# Changing the loops of a nanobody against a Copidosoma glutaredoxin

Target, glutaredoxin-C4 isoform X1 from Copidosoma floridanum (possibly a single domain of it): MGSVFSSRVVKMTITREDVKKLIASDKVVIFSKSTCPYCKKAKEIFQKLEQSFTAIELNEAYKKDEMDTIQDILAEITGARTVPRVFINEEFIGGCSDIQQLNDSGALVKKL

Starting nanobody (VHH): QVQLQESGGGLVEAGGSLRLSCLGSGLISSLLVVGWFRQAPGKEREFVASIFGRRGITNYADSVKGRFTISRDNAKNTVYLQMSSLKPEDTAVYYCAGGSNFRPDVWGQGTQVTVSS

Structure prediction before any mutation:
């Protein structure tokens, strides 16, 4: 029963469904930590493209155990716990280096 | 720091309509989720509706589906709950809340809705 603002105000366990709702929350969703230089670089790429995005700042929005659980689920979905994890239209696109390569080749805009 | 303030509560006859407003003191759009909860006397606070992310994905409790509509106006920094086909069972204090998709971090003070038969 992992739903946003469920009938219980306190959630006991973060689920894969909870993370999928975060992925669906915008066209471009970046799982991020506010202190991460690679996360800042990824955001700057979308900013330069004038593409709006939602950055989910894991270290600010969640308690440590919640953040750890989300990163474990992201590792299951994407293959790595690292940030950034970038999704476009609910599709996993990559981390910072992947976004940079796609942008450099012109392929990133085609995914928007 | 976002603070939330509800308004629009009152007394309404069964079958009637009422629109609740939730005004933010800071940018309400900085909250990932904003929603409404309600608490009837002697009962636990229960989820009513939420609006989620930039896409504005909505979710509703089964008891209000088809009767209540949540919406957001970022220009007015306000989230609304449009209530229609009100029933005596909808009588409660309604709270606006916001935060992450796992828990509310900020709560308003509440607004009373009373539905008379």
């Amino acid at each position: 029963m992992g739903s946003v603002f469920s009938s219980r105000v306190v959630k006991m366990t973060i689920t894969r469904e909870d993370v999928k709702k975060l992925i669906a929350s915008d066209k471009v969703v970046i799982f991020s930590k506010s202190t991460c230089p690679y996360c800042k670089k990824a955001k700057e790429i979308f900013q330069k493209l004038e593409q709006s995005f939602t950055a989910i700042e894991l270290n600010e929005a969640y308690k440590k155990d919640e953040m750890d659980t989300i990163q474990d689920i992201l590792a299951e979905i994407t293959g790595a716990r690292t940030v950034p994890r970038v999704f476009i239209n609910e599709e996993f696109i990559g981390g910072c280096s992947d976004i940079q390569q796609l942008n450099d080749s012109g392929a990133l805009v085609k995914k928007l | 720091q976002v603070q939330l303030q509800e308004s629009g509560g009152g007394l309404v006859e069964a079958g009637g309509s009422l629109r609740l407003s939730c005004l933010g003191s800071g940018l309400i759009s900085s909250l990932l989720v904003v929603g409404w909860f309600r608490q009837a006397p002697g009962k636990e606070r229960e989820f009513v509706a939420s609006i989620f992310g930039r896409r504005g994905i909505t979710n509703y409790a089964d008891s209000v589906k088809g009767r209540f509509t949540i919406s957001r106006d970022n220009a007015k920094n306000t989230v609304y709950l449009q209530m229609s086909s009100l029933k005596p069972e909808d009588t409660a204090v309604y709270y606006c809340a916001g935060g992450s998709n796992f828990r509310p971090d900020v709560w308003g003070q509440g607004t009373q809705v009373t539905v008379s038969s």

The site combines the target's N-terminal loop region, from Ser3 to Ile14, with the helical residues Lys21, Leu22, Ala24 and Ser25 and the adjoining Asp26 and Lys27. It also takes in Ser52 to Thr54, a patch between Ala61 and Ile70, and Asn89.

Nothing here is measured: every structure and binding effect is a computational prediction. Residues are numbered sequentially along each chain, not by an antibody scheme. Each mutant is built on and compared with the reference, the best design so far. The first reference is the starting nanobody, which the model cannot place reliably on the target.

## V33I

I'd call V33I neutral for predicted binding. The change adds a methylene to a branched hydrophobic side chain in CDR1. Neither version has a dependable binding mode, so there are no contacts to compare, and Val33 stays.

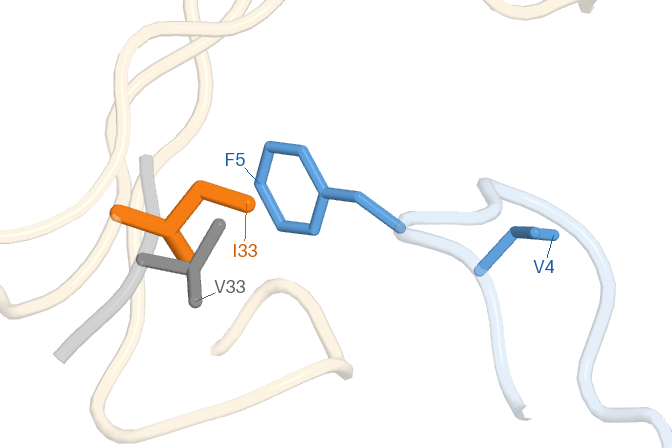
V33I near target Val4 and Phe5, with the old side chain gray, the new one orange and target residues blue. These views use one predicted model apiece and draw its polar contacts as dashes; the text follows the consensus of the predictions, so the two can differ.

## F102G

Scored F102G. Predicted verdict: loss. Glycine strips an aromatic ring from CDR3 and loosens its backbone. The ring may offer useful hydrophobic surface, but with both placements uncertain this is only a guess. Phe102 stays.

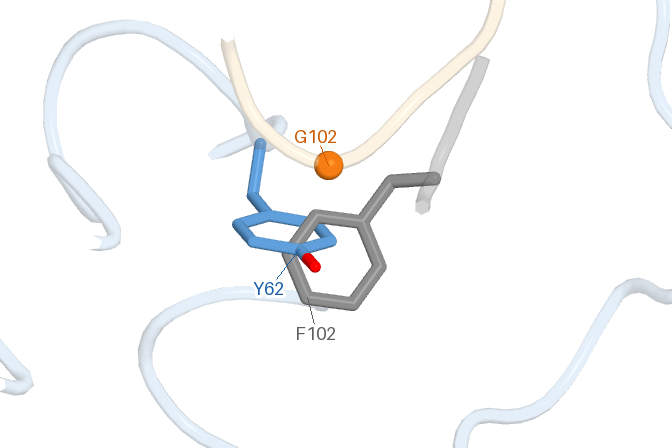
F102G near target Tyr62, with the old binder laid onto the new pose.

## G35L

With G35L, the modelled complex stays about as it was. Adding a hydrophobic side chain at the end of CDR1 leaves the nanobody's placement unresolved, and the change is dropped.

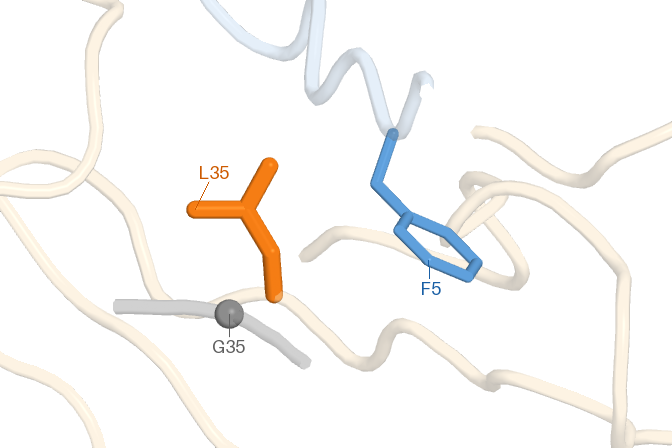
G35L near target Phe5.

## A97V

Computed A97V against the reference; the outcome is negative for binding. Valine adds branching at the base of CDR3, which could disturb how the loop sits. No trustworthy contacts exist to check that, and Ala97 stays.

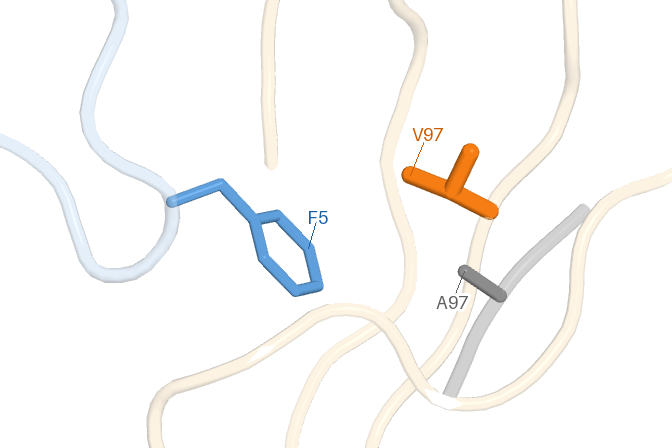
A97V near target Phe5.

## G53Q

I'd call G53Q a predicted loser for binding. Glutamine restricts a flexible point in CDR2, and the loop may need glycine's freedom. The binding mode is uncertain before and after, and Gly53 stays.

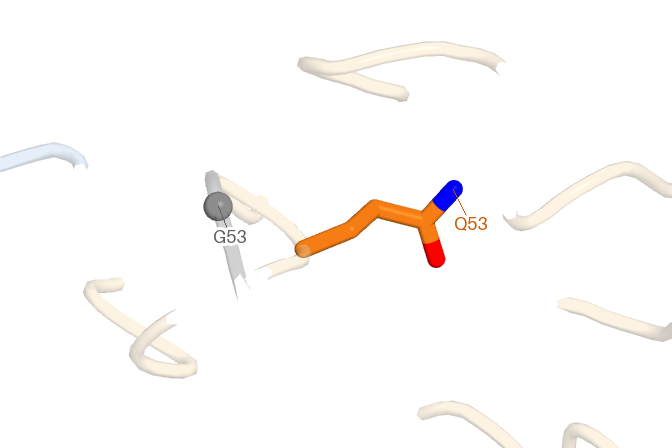
G53Q with the old binder laid onto the new pose and no target residue close enough to draw.

## G35V

Scored G35V. Predicted verdict: neutral. Like leucine, valine at this CDR1 position fails to settle the nanobody on the target. The starting sequence remains the reference.

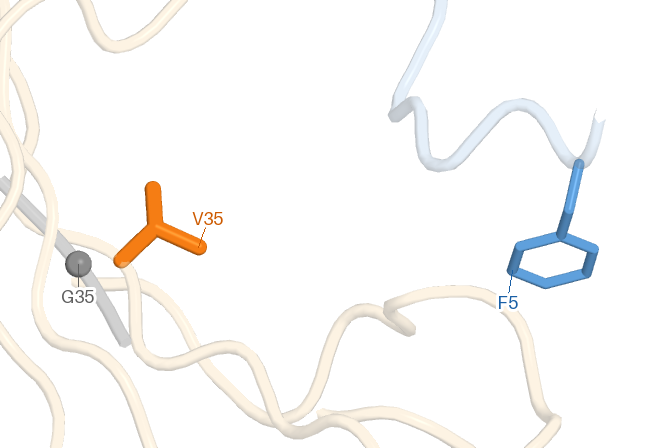
G35V near target Phe5.

## R54K and N101G

Owing to R54K and N101G together, the modelled complex strengthens, and a well-defined binding mode appears. In CDR2, Lys54 packs against target Asp26 and forms a salt bridge with it. It also makes a backbone-to-backbone hydrogen bond with target Ser25 and a hydrogen bond to the backbone of target Phe53. In CDR3, Gly101 only grazes target Val4 and Tyr62.

Arginine is positive too, so charge alone does not explain the gain. Lysine's shape may fit better, or glycine may let CDR3 settle; the pair cannot be separated. Both changes enter the reference.

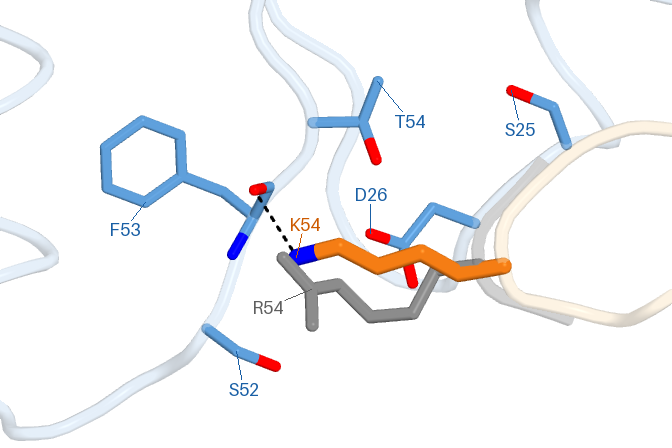
R54K near target Ser25, Asp26, Ser52, Phe53 and Thr54.

## F102K

Computed F102K against the reference; the outcome is strongly negative for binding. Phe102 in CDR3 lies against target Ile14, Asp18, Leu22 and Tyr62, whereas the lysine mutant has no reliable placement. Despite the aspartate, this surface is mostly hydrophobic and probably suits a ring better than a charge. Phe102 stays.

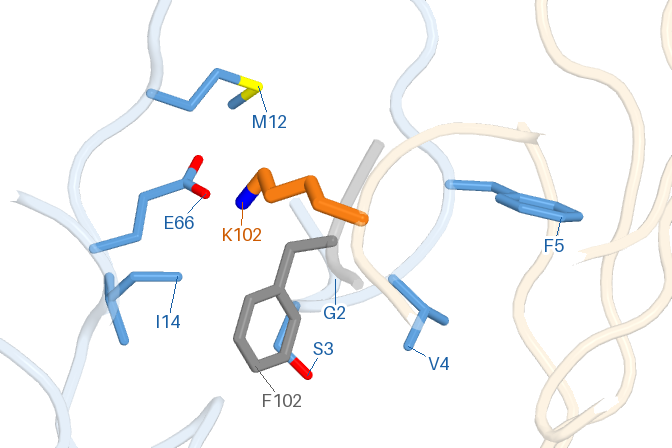
F102K near target Val4, Phe5, Ile14 and Glu66.

## G98V

I'd call G98V a loser for predicted binding. Gly98, early in CDR3, just brushes target Phe5, and with valine the binding mode becomes uncertain. A branched side chain may crowd that ring or distort the loop. Gly98 stays.

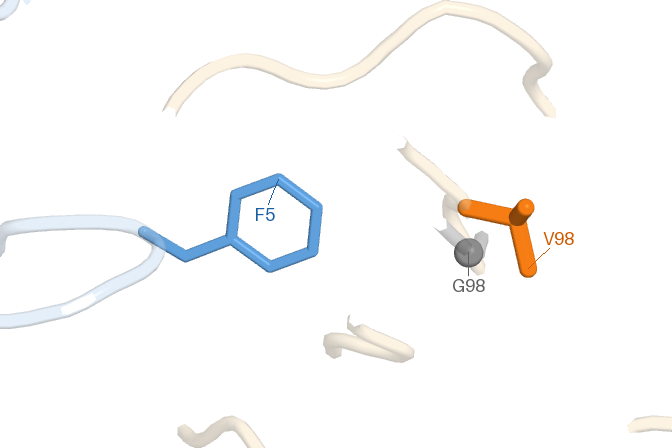
G98V near target Phe5.

## G101L and P104K

Scored G101L with P104K. Predicted verdict: heavy loss. In the reference CDR3, Gly101 skims target Val4 and Tyr62, and Pro104 rests on target Phe5. The mutant loses its defined placement. Extra bulk at 101 and a flexible, charged replacement for proline could each contribute. Neither change is kept.

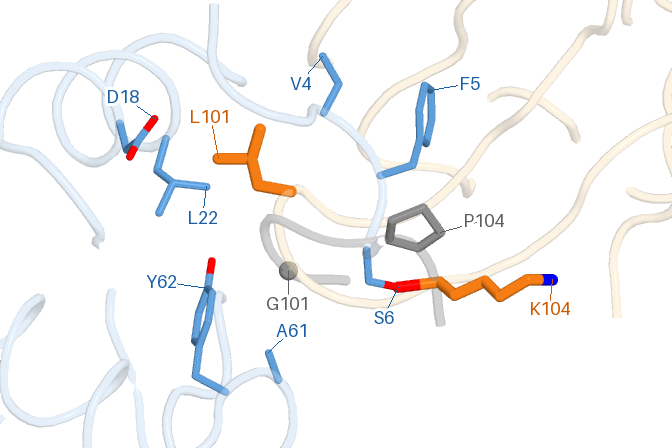
G101L and P104K near target Val4, Phe5, Leu22 and Tyr62.

## F52L

Owing to F52L, the modelled complex strengthens greatly. Phe52 in CDR2 packs against target Val4, Lys21, Leu22 and Ser25; leucine keeps all of these except Leu22. Elsewhere, binder Arg55 gains packing with target Lys27 but gives up a salt bridge to target Glu90, and binder Phe102 picks up target Lys11.

The smaller side chain is still hydrophobic and may let both loops seat more comfortably, so fit seems to matter more than size. Leu52 joins the reference.

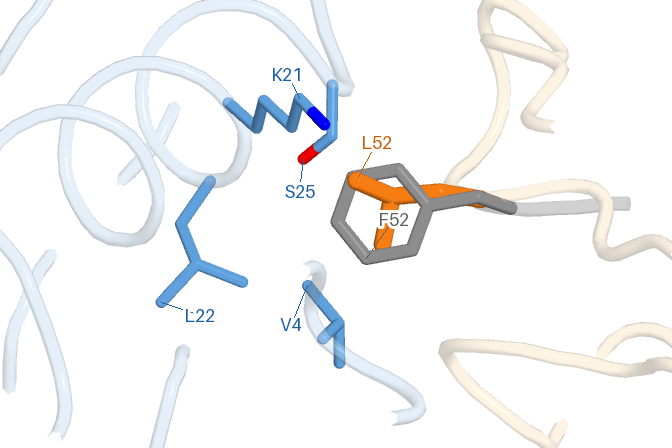
F52L near target Val4, Lys21, Leu22 and Ser25.

## S50I and R55E

Computed S50I with R55E against the reference; the outcome is strongly negative for binding. Both sit in CDR2. Ser50 lightly touches target Phe5. Arg55 lies along target Ser25, Asp26 and Lys27, with a hydrogen bond to Asn89 and a backbone-to-backbone one to Ser25.

The mutant cannot be placed reliably. Glutamate may be repelled by target Asp26, and isoleucine may crowd target Phe5, but their shares are unknown. Both are dropped.

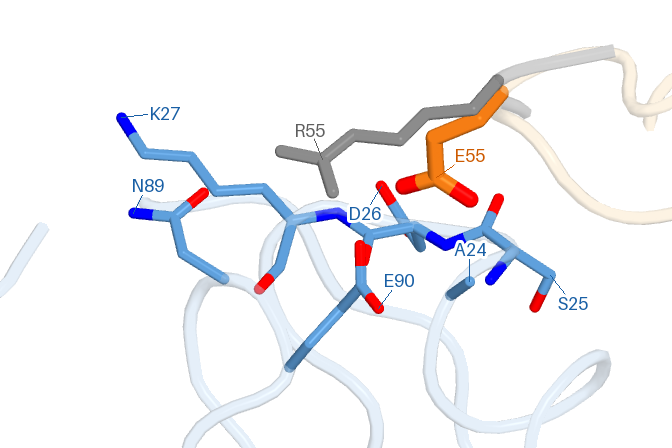
R55E near target Ser25, Asp26, Lys27, Asn89 and Glu90, with the mutant laid onto the earlier design's pose.

## R55I and F102I

I'd call R55I with F102I a predicted loser for binding. The binding mode remains well defined, but both loops give up contacts. Ile55 keeps the backbone bond to target Ser25 and the packing with Ser25 and Asp26, while losing Lys27 and the hydrogen bond to Asn89. Ile102 keeps target Ile14 and Tyr62 but misses Val4 and Lys11, which the ring reaches. Shorter reach at either position could explain the loss, and neither change is kept.

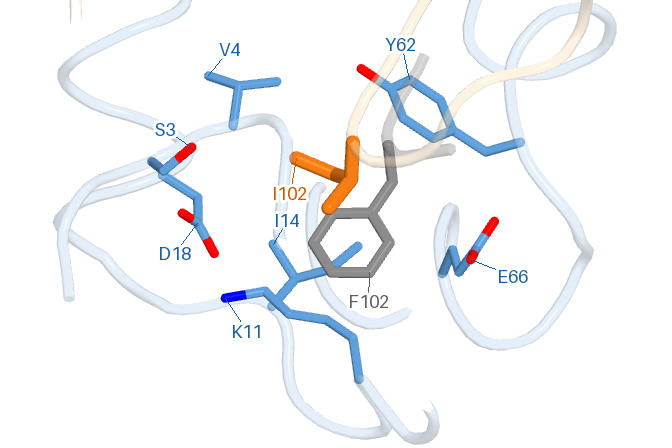
F102I near target Val4, Lys11, Ile14 and Tyr62.

## G101L

Scored G101L alone. Predicted verdict: loss. Gly101 makes only glancing contact with target Val4, Phe5, Ala61 and Tyr62. Leucine packs against target Val4, Asp18 and Leu22 and forms a backbone-to-backbone hydrogen bond with Phe5. Binder Leu32 also gains target Leu22, but binder Phe102 loses target Val4.

The new contacts do not pay off, perhaps because leucine shifts CDR3 and displaces the neighboring ring. This loss is milder than with P104K alongside, though the reference has since changed. Gly101 stays.

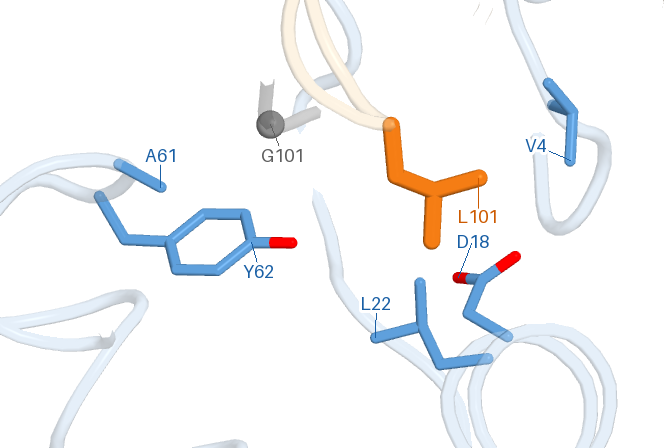
G101L near target Val4, Asp18, Leu22, Ala61 and Tyr62.

## R55P

Owing to R55P, the modelled complex weakens sharply and no longer has a clear geometry. Proline lacks a backbone NH and constrains CDR2, so it may break the backbone bond to target Ser25 that both arginine and isoleucine make. It also lacks arginine's reach toward target Lys27 and Asn89. Arg55 stays.

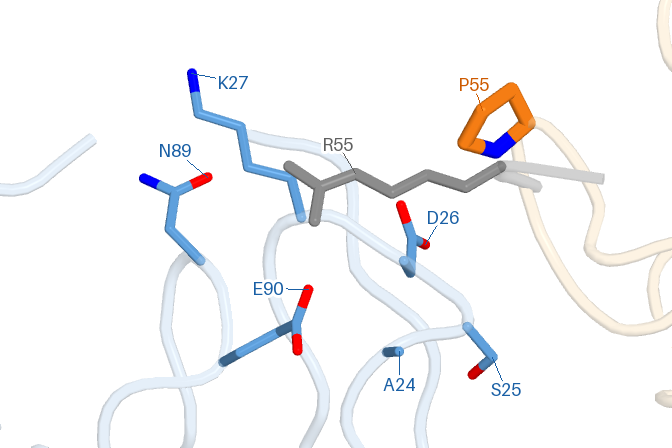
R55P near target Ser25, Asp26, Lys27 and Asn89.

## G101D and P104F

Computed G101D with P104F against the reference; the outcome is strongly negative for binding. Gly101's light contacts and Pro104's packing against target Phe5 give way to an uncertain placement. Aspartate brings charge to largely nonpolar surroundings, and phenylalanine removes proline's constraint on CDR3. Either could be responsible, and both are dropped.

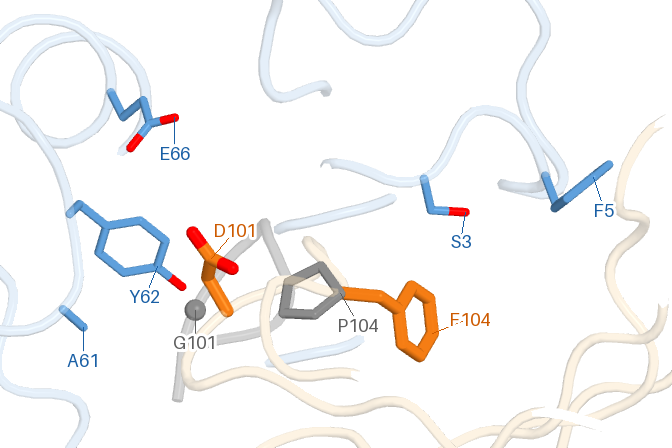
G101D and P104F near target Ser3, Phe5, Ala61, Tyr62 and Glu66.

## G53F and F102L

I'd call G53F with F102L a heavy loser for predicted binding. In the reference, Gly53 grazes target Ser25, and Phe102 spans target Val4, Lys11, Ile14 and Tyr62. The mutant has no dependable binding mode. A ring at 53 may obstruct CDR2, while leucine at 102 may cover too little surface. Neither effect is isolated, and neither change is kept.

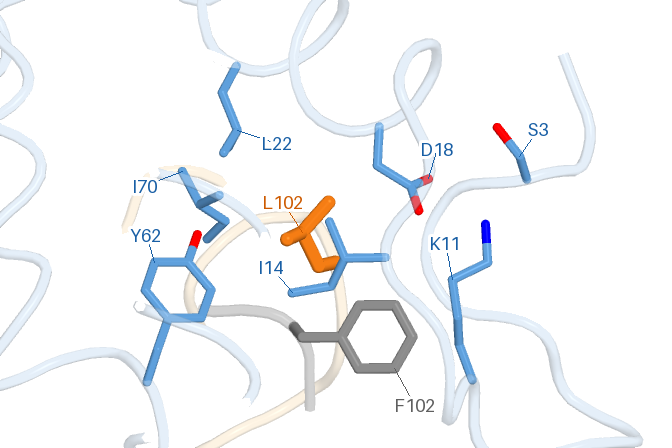
F102L near target Lys11, Ile14, Leu22, Tyr62 and Ile70.

## G53E

Scored G53E. Predicted verdict: heavy loss. Glycine's slight contact with target Ser25 gives way to an unresolved placement. Neutral glutamine also does worse here, as does the mutant containing phenylalanine, so lost room or backbone freedom is a likelier common cause than charge. Gly53 stays.

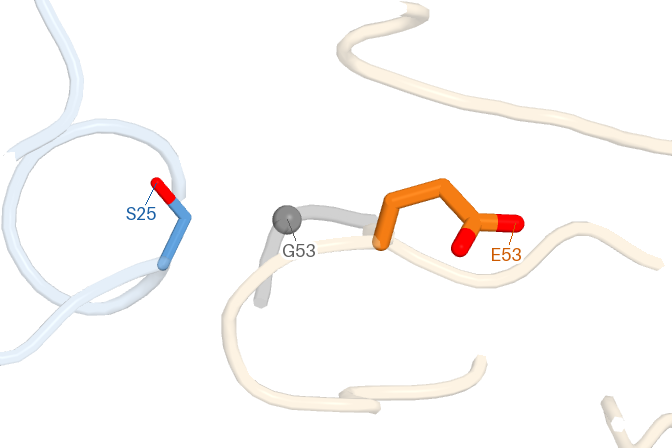
G53E near target Ser25, with the mutant laid onto the earlier design's pose.

## S100N

Owing to S100N, the modelled complex strengthens. Serine and asparagine at this CDR3 position both just brush target Ala61 and Tyr62, so these contacts do not explain the gain. Asn100 joins the reference.

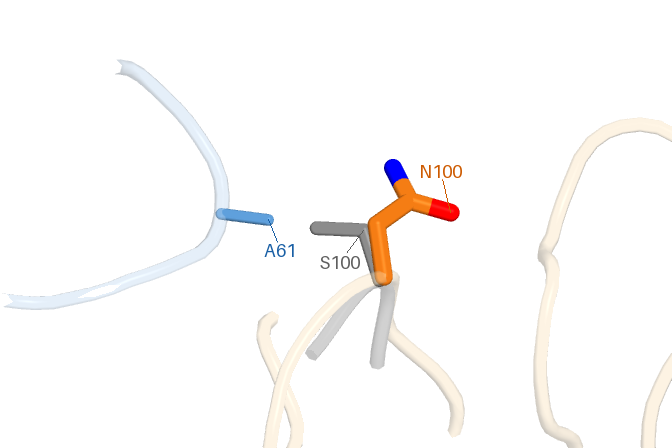
S100N near target Ala61.

## The resulting design

The best design carries F52L, R54K, S100N and N101G. It has a confidently modelled interface and is predicted to bind far better than the start.

Final nanobody: QVQLQESGGGLVEAGGSLRLSCLGSGLISSLLVVGWFRQAPGKEREFVASILGKRGITNYADSVKGRFTISRDNAKNTVYLQMSSLKPEDTAVYYCAGGNGFRPDVWGQGTQVTVSS

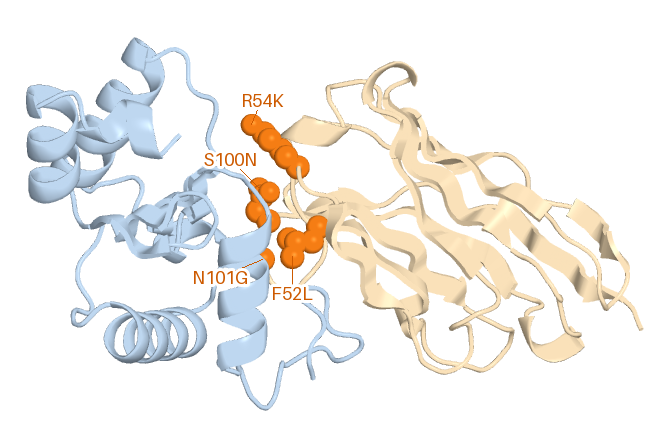
The whole final complex, with the target pale blue, the binder pale orange and side chains that differ from the start as orange spheres.

## What this target wants

The predictions favor hydrophobic cover for the target's N-terminal loop. Binder Val33, Pro104 and the framework residues Phe37 and Phe47 gather around target Phe5, while Val33, Leu52 and Phe102 meet target Val4. At 52, leucine is strongly preferred to phenylalanine.

In CDR2, they favor long, positive side chains on a backbone that can hydrogen-bond to target Ser25. Lys54 pairs with target Asp26, and Arg55 reaches target Lys27 and Asn89. Alongside them, binder Ile57 packs against target Ala24 and Ser25, and binder Asn59 hydrogen-bonds to target Ser3.

In CDR3, they favor phenylalanine at 102. In the final model it contacts target Val4, Lys11, Ile14, Tyr62, Glu66 and Ile70, and its backbone bonds to that of Ser6. Binder Arg103 adds a salt bridge to target Glu66, and asparagine is preferred to serine at 100.

The predictions argue against replacing the glycines at 53, 98 and 101, against proline at 55, and against removing the ring at 102. Glutamate at 55, isoleucine at 50 and replacements for Pro104 are also suspect, though they appear only in paired changes.